# Reshaping a minibinder against an Apea-like HEPN protein

The target was an Apea-like HEPN domain-containing protein from Pseudomonadota, possibly a single domain of it.

Target sequence: MPIEDDGDIVRGLGFVSMYAAWVEEDVDDLLRMMSSIQEFDEKKQRWPISRKLDHAANLVAQLKSDELSALPDALLGAKDLFDRRNEFVHGRIYAGLDRTDYIKGGRPNAPTKTIASAELYALANEIWEYRGHLIGPQLFRLPRAVDNYAKLEPPKE

Starting minibinder: NDSSEDLAKQDAELGKIMLEVVEEILAENPGVTDPEEIMQNPKVQKKVKKFSKRASKKFVKFSPNSLKGIKLFLIKFFKQLRSL

In silico complex, binder last:
Amino acid sequence: MPIEDDGDIVRGLGFVSMYAAWVEEDVDDLLRMMSSIQEFDEKKQRWPISRKLDHAANLVAQLKSDELSALPDALLGAKDLFDRRNEFVHGRIYAGLDRTDYIKGGRPNAPTKTIASAELYALANEIWEYRGHLIGPQLFRLPRAVDNYAKLEPPKE
Amino acid sequence: NDSSEDLAKQDAELGKIMLEVVEEILAENPGVTDPEEIMQNPKVQKKVKKFSKRASKKFVKFSPNSLKGIKLFLIKFFKQLRSL
Repeated sequence: MPIEDDGDIVRGLGFVSMYAAWVEEDVDDLLRMMSSIQEFDEKKQRWPISRKLDHAANLVAQLKSDELSALPDALLGAKDLFDRRNEFVHGRIYAGLDRTDYIKGGRPNAPTKTIASAELYALANEIWEYRGHLIGPQLFRLPRAVDNYAKLEPPKE
Repeated sequence: NDSSEDLAKQDAELGKIMLEVVEEILAENPGVTDPEEIMQNPKVQKKVKKFSKRASKKFVKFSPNSLKGIKLFLIKFFKQLRSL
């Protein structure tokens, strides 16, 4: 759900983290729907989200479905959202003396970044809106594509 | 390929409509935490059917009409919101 920016950095980080986790759940569900193509076992469920996104895009492409032709790029596009989420989650947030909060990366020698609540709430809302890019094709196009792919399996006889 | 851009726009629009419908259902059912209770509400069932007709009319050529898929998504979504 779109979230109004109230200036609270901790609240904004909370929504970024929750919405990112929900997109990862959507990706896991998408991979489960394609289990007949390749099993989505316990090892794959533990993969980093970037690897699961690459895997999902590859499997969707293997379906060779015209109506899903936009989905692989949409899946790969999510990697940027998770990279931006990681920047905030792994960084340290400090209050600025002039009401400007900043983030310092967890890596040695990482540059200090100034953040504004607007950046966090924009990211949270982008991640929420992104769910539409996955859920729509997943609910209304993917089942037909998987069924059609099963009909193309080489005959056993 | 040029049809891929058109599909991406259709997918984004369909997804936006789906998320809006979910938000409306939540706003109309404050304090209800049980997904099955929400799905038994006649107003919710009507809204889901209206969405399904709307999606089929606009995207009929390439989209399956699946009330089961919509129900499963709503159940997942409500479980997620209960974790808030």

All structures here, and all gains, losses and ties, were computed rather than measured.

## The W22 patch and the surface around F140

Round 1 made two changes to the binder, P64F in a loop and Q80I in helix 4. The pair scored far below the starting sequence, which remained the working design. P64 had made no lasting contact, but Q80 had rested against the target's W22 and hydrogen-bonded to its E25 and R131. An isoleucine side chain cannot form those bonds, a plausible reason for the drop. However, the variant could not be placed reliably on the target, and losing the loop's proline may also have mattered.

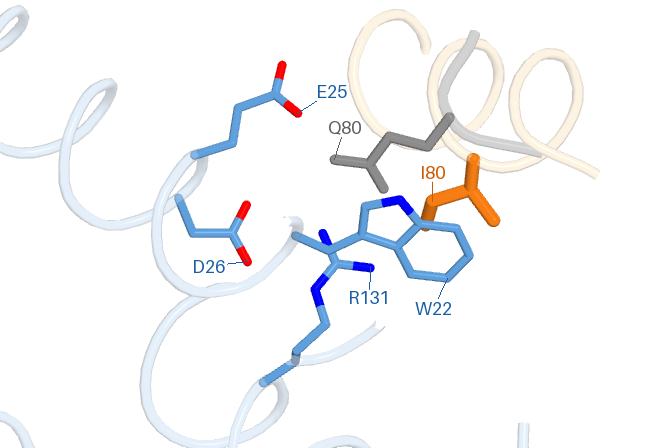
Q80I beside target W22, E25, D26 and R131, with the old side chain in gray, the new one in orange and target residues in blue. Throughout, dashed lines are the polar contacts of just the one model drawn; a bond that most other predictions lack is treated as absent in the text.

Round 2 combined S4P in helix 1 with F59V in a loop. Computed binding went up, and both entered the working design. Serine 4 had only grazed the target's S69 and A70, whereas proline settled against A70. At binder position 59, phenylalanine had found no steady partner, while valine lay against target F140 and R141. The compact branched side chain may have fitted where a ring could not, though either change could have supplied the gain.

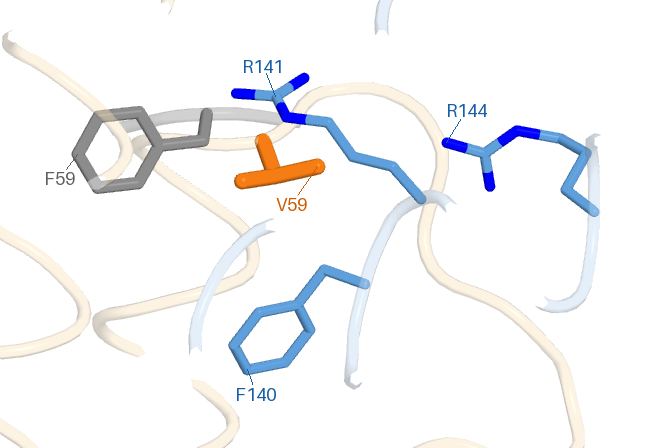
F59V with target residues F140, R141 and R144.

## Helices 1 and 4 along the target's central helix

Round 3 tried G15T and E23I, both in helix 1. They were predicted to be tolerated, with no real gain, and neither was kept. Threonine leaned on the target's G132 and I135, which glycine had hardly reached, and hydrogen-bonded to the backbone of G136. Isoleucine, however, drew back from target M1, where the glutamate had rested. Binder I70 also lost its contact with target F140, so gains and losses may have cancelled.

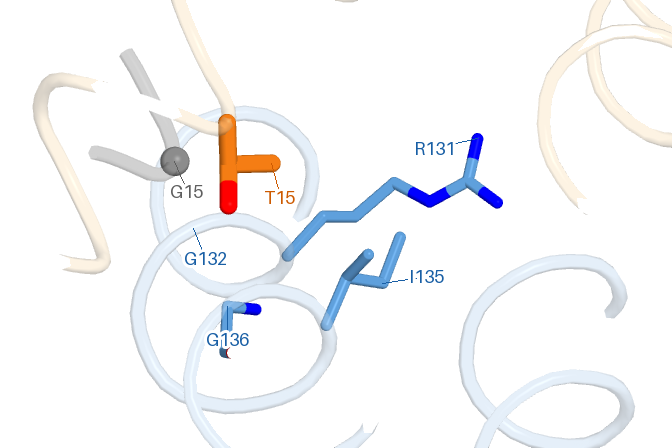
G15T near target R131, G132, I135 and G136.

In round 4, S52A in helix 3 came with G69V in helix 4. The result was superior by the score and became the working design. Position 52 had no stable contact before or after. Binder G69 had only skimmed target L139, but valine reached the target's M33. Giving that methionine a nonpolar neighbor is the more visible explanation, although alanine's preference for helices could have helped too.

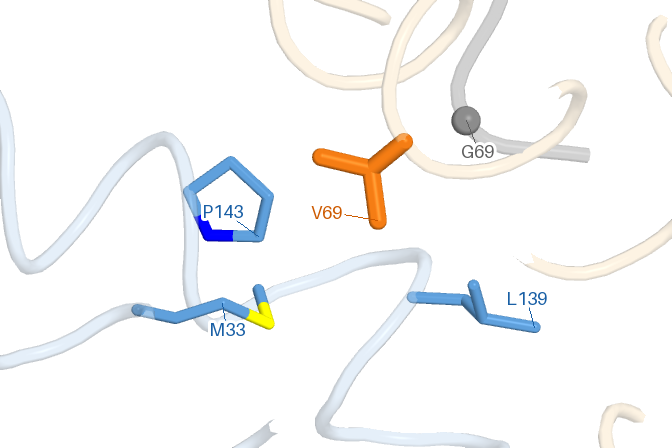
G69V with the target's M33, L139 and P143.

Round 5 introduced K58Y in helix 3 and F73Q in helix 4. This variant scored above the working design and replaced it. Lysine 58 had brushed target R141, and the tyrosine hydrogen-bonded to it through its backbone. Binder F73 had lain among target M33, Q138 and L139; glutamine kept the L139 contact and hydrogen-bonded to D29. An amide may suit this border between greasy and acidic surface, but the two changes were not tested apart.

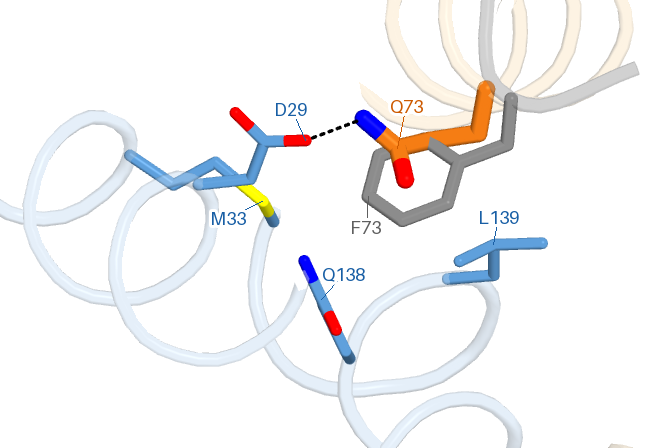
F73Q among target residues D29, M33, Q138 and L139.

Round 6 paired M18R in helix 1 with N65L in helix 4. Computed binding fell sharply, and both were discarded. The binder's M18 had nestled against target L139 and F140. Arginine touched I135 instead and brought its positive charge close to the target's R131. Meanwhile, leucine 65 gave up the asparagine's hydrogen bond to target D147 for a contact with F140. Charge repulsion beside a hydrophobic patch, the missing bond or both could account for the loss.

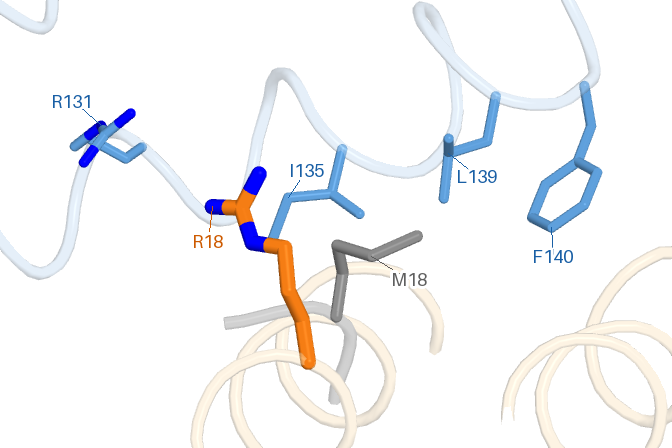
M18R beside target R131, I135, L139 and F140.

## Around the target's W128 and W22

The changes in round 7 were L19E in helix 1 and F62Y in a loop. They scored about level with the working design and were not adopted. Leucine 19 had contacted target W128 and I135. Glutamate let go of I135 but stayed against W128 and hydrogen-bonded to it, perhaps a fair exchange. At binder position 62, tyrosine sat against target F140 just as phenylalanine had.

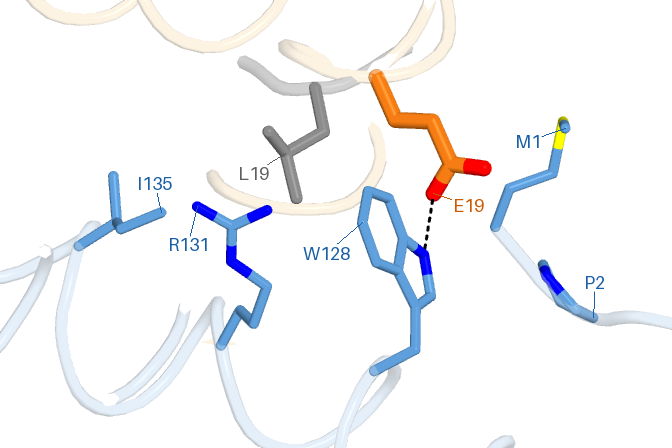
L19E with target residues M1, P2, W128, R131 and I135.

Round 8 brought K16R in helix 1 and S83T in helix 4. Computed binding hardly moved, so the working design stood. Lysine and arginine alike made only glancing contact with target G132. Serine 83 had skimmed the target's W22, and threonine skimmed its M18 as well. These conservative swaps at the fringe probably altered too little to register.

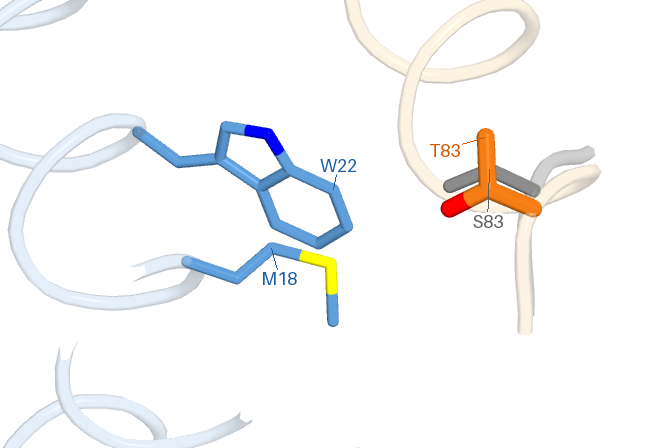
S83T next to the target's M18 and W22.

Round 9 tested E23F alone, in helix 1. It was inferior by the score and was dropped. Glutamate had scarcely reached target M1 and W128, while phenylalanine pressed against both, so the local contacts do not explain the decline. Elsewhere, binder M18 shifted from target F140 to I135, hinting that the large ring may have nudged the helix.

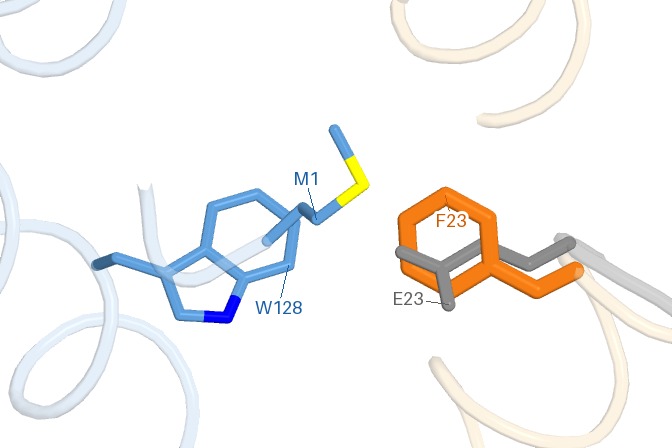
E23F near target M1 and W128.

Round 10 put E23V at the same position, together with A52I in helix 3. The pair was predicted to be neutral and was left behind. Valine lost the glutamate's faint contacts with target M1 and W128, and binder position 52 stayed clear of the target. Taken with the earlier isoleucine and phenylalanine, this suggests that position 23 offered little to gain and accepted moderate side chains more readily than an aromatic ring.

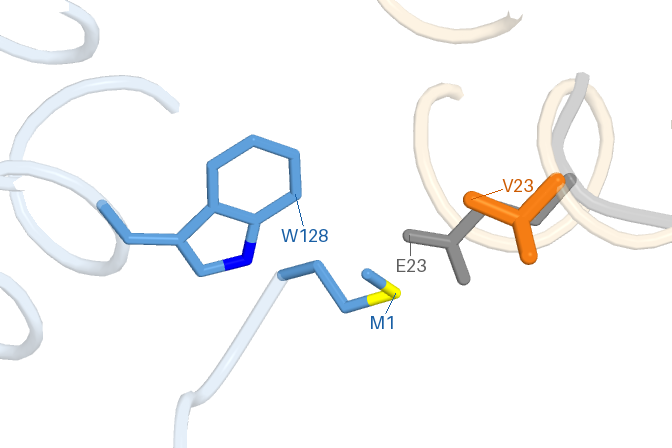
E23V with target residues M1 and W128.

## The hydrophobic center and its flanks

Round 11 joined M18V in helix 1 to S66I in helix 4. The variant was neither superior nor inferior by the score, and nothing was carried forward. Valine preserved the methionine's contacts with target L139 and F140 and added I135. Binder position 66 moved from target P143 to F140, while binder N65 lost its bond to target D147. Beside the arginine result, this fits a preference for nonpolar side chains at position 18, though neither change there was made alone.

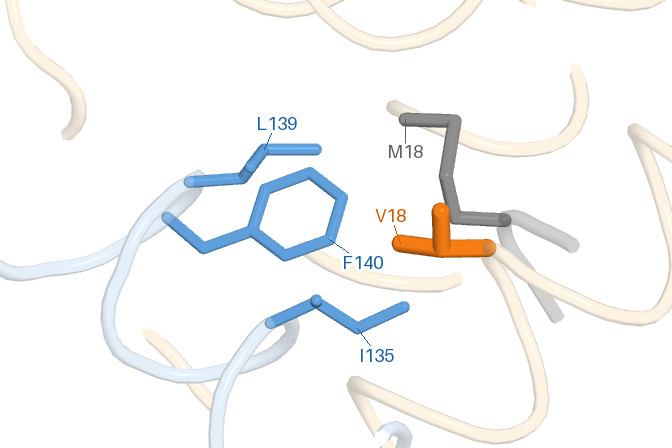
M18V alongside the target's I135, L139 and F140.

Round 12 made L7Q in helix 1 and L84Y at the binder's C terminus. Computed binding went down, and both leucines stayed. L7 had leaned on target E67; glutamine kept that contact, reached R141 and hydrogen-bonded to S69 and the D66 backbone. Tyrosine 84 retained the leucine's contacts with target M1, M18 and W22, adding F15 and a hydrogen bond to the target's Y19. Nearer the center, however, binder L14, M18 and Y58 lost their respective links to target G136, F140 and R141. The richer edges may have come at the middle's expense.

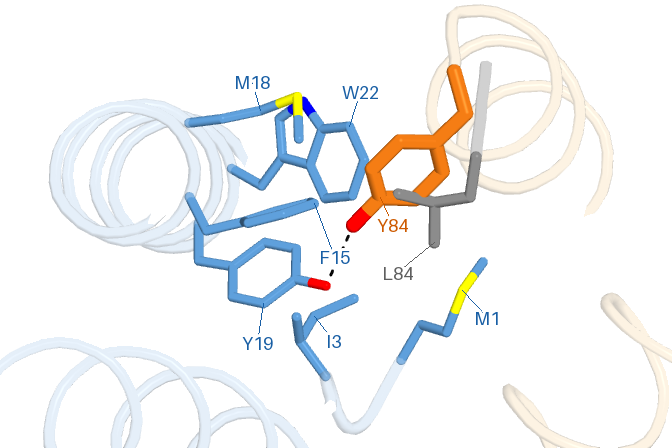
L84Y among target M1, I3, F15, M18, Y19 and W22.

In round 13, N1E at the N terminus accompanied L19Y in helix 1. Together they were predicted to be severely damaging and were rejected. Binder position 1 had no steady contact in either form. Tyrosine kept target W128 but lost I135, yet the tolerated glutamate had lost I135 too. The ring's bulk or its lack of a compensating hydrogen bond might be responsible, but the contacts do not explain so large a fall, and N1E cannot be ruled out.

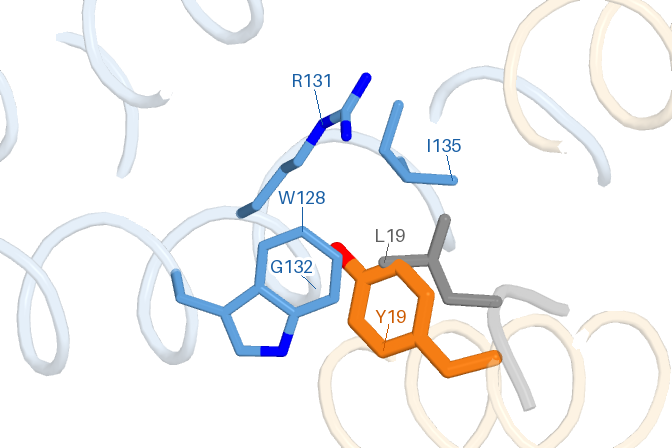
L19Y with target W128, R131, G132 and I135.

Round 14 consisted of F77H in helix 4. It was predicted to be advantageous and joined the working design. Phenylalanine had lain against target R131, I135 and L139, whereas histidine stayed on I135 and hydrogen-bonded to R131. Here the gain belonged to a single change, likely because histidine offers both a flat ring for the isoleucine and a nitrogen that can accept a bond from the arginine. Other contacts rearranged as well, with binder L19 reaching target R131 and binder F51 reaching target L139.

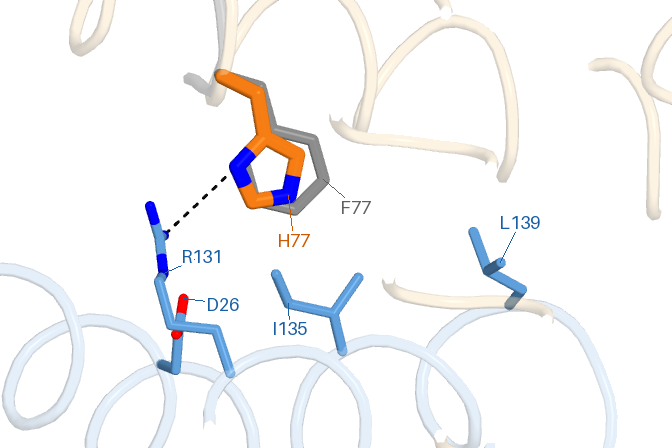
F77H beside target residues D26, R131, I135 and L139.

Round 15 tried A12Q in helix 1. Computed binding was essentially unchanged, and alanine was retained. It had touched target H133; glutamine did too, adding G132 and a hydrogen bond to the backbone of E129. That bond may only have repaid the cost of ordering a flexible side chain and stripping water from it.

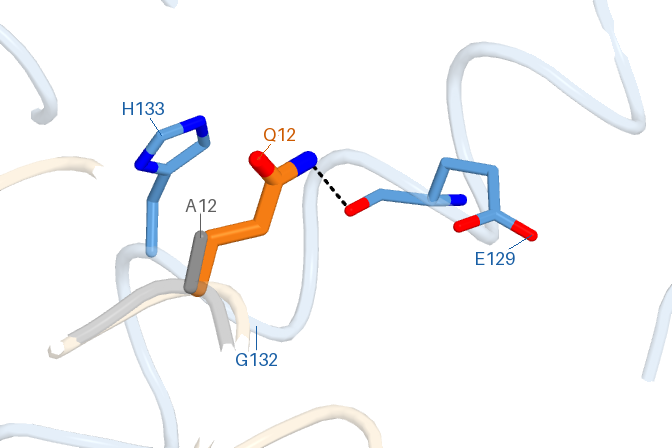
A12Q near the target's E129, G132 and H133.

## Helices 3 and 4 and the loop between them

Round 16 combined A55G in helix 3 with F62A in the following loop. The pair scored above the working design and was carried forward. Both original residues had rested on target F140, and their smaller replacements only grazed it. Meanwhile, binder V59 picked up contact with target R141, binder S63 with P143, and binder M18 with I135. Less crowding around F140 may have let the surrounding surface settle, though the share of each change is unknown.

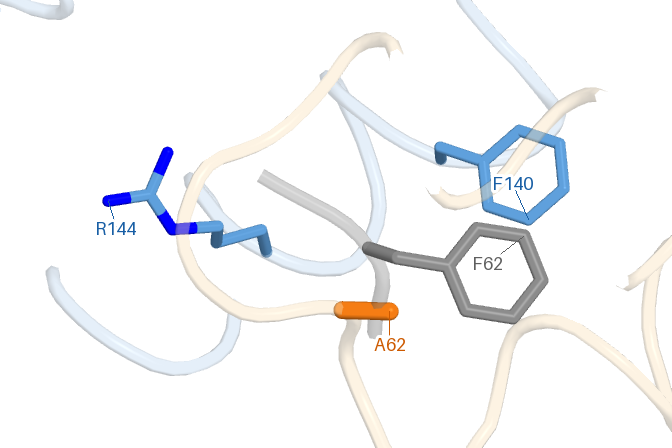
F62A with target residues F140 and R144.

Round 17 made G55L in helix 3 and K76R in helix 4. The variant was far inferior by the score and was set aside. Arginine kept the lysine's salt bridges to target D26 and D29 and added one to E25, while both residues sat near the like-charged R131. Leucine 55 pressed on target F140, which glycine had scarcely met, but binder L14 lost target L139 and F140, and binder F51 lost L139. The leucine may have wedged the core apart, consistent with the previous round, although the arginine could share the blame.

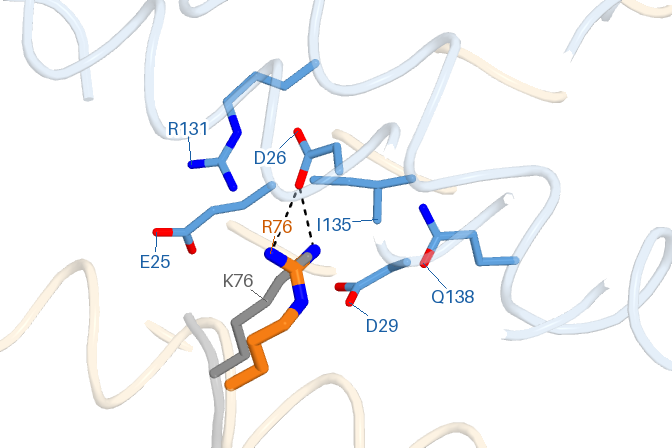
K76R among target E25, D26, D29, R131, I135 and Q138.

Round 18 tested L72Q in helix 4. It was predicted to be tolerated but brought no advantage, so leucine remained. Neither side chain engaged the target steadily, which probably explains the indifference.

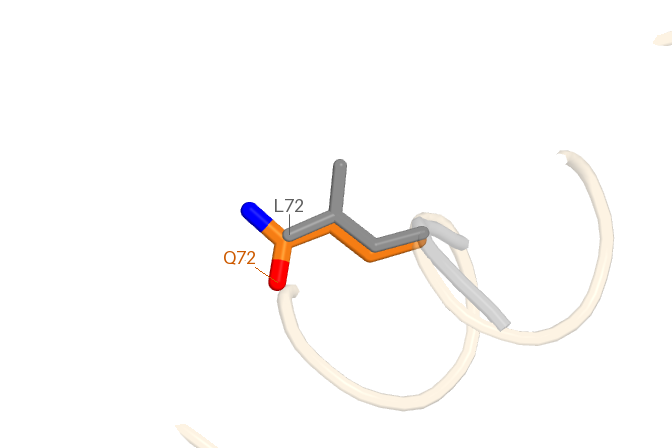
L72Q, with no target residue close enough to be drawn.

## The whole interface

The best design was the one from round 16, which scored far above the start and had a confidently predicted interface. It carried S4P, S52A, A55G, K58Y, F59V, F62A, G69V, F73Q and F77H.

Final sequence: NDSPEDLAKQDAELGKIMLEVVEEILAENPGVTDPEEIMQNPKVQKKVKKFAKRGSKYVVKASPNSLKVIKLQLIKHFKQLRSL

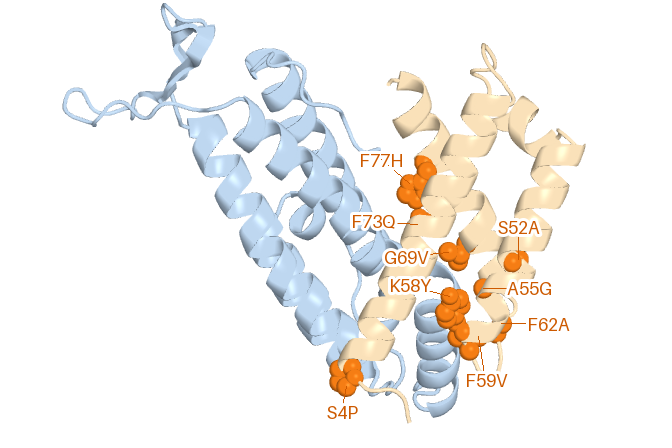
The final complex, with the target in pale blue, the binder in pale orange and side chains that differ from the start as orange spheres.

The predictions favored a close-fitting nonpolar center over the target's I135, L139 and F140, supplied by binder L14, M18, L19, F51, V59 and I70, with V69 extending it to target M33. Around F140, they preferred the combination of small residues at binder positions 55 and 62.

Beside that center, they favored polar side chains along helix 4: Q73 bonding to target Q138, a positive K76 facing target D26 and D29, H77 bonding to target R131, and Q80 bonding to target E25 and R131. On the other flank, binder Q10, D11 and the Y58 backbone held target R141, while binder S63 bonded to target D147. The binder's L81 and L84 gave target W22 a nonpolar cover.

The predictions argued against an aromatic ring at binder position 23. Less certainly, since these changes came in pairs, they disfavored a positive charge at 18, tyrosine at 19, bulk at 55 and hydrophobic replacements at 65 or 80. Extra contacts at the edges were not enough to raise computed binding, particularly when the center loosened in exchange.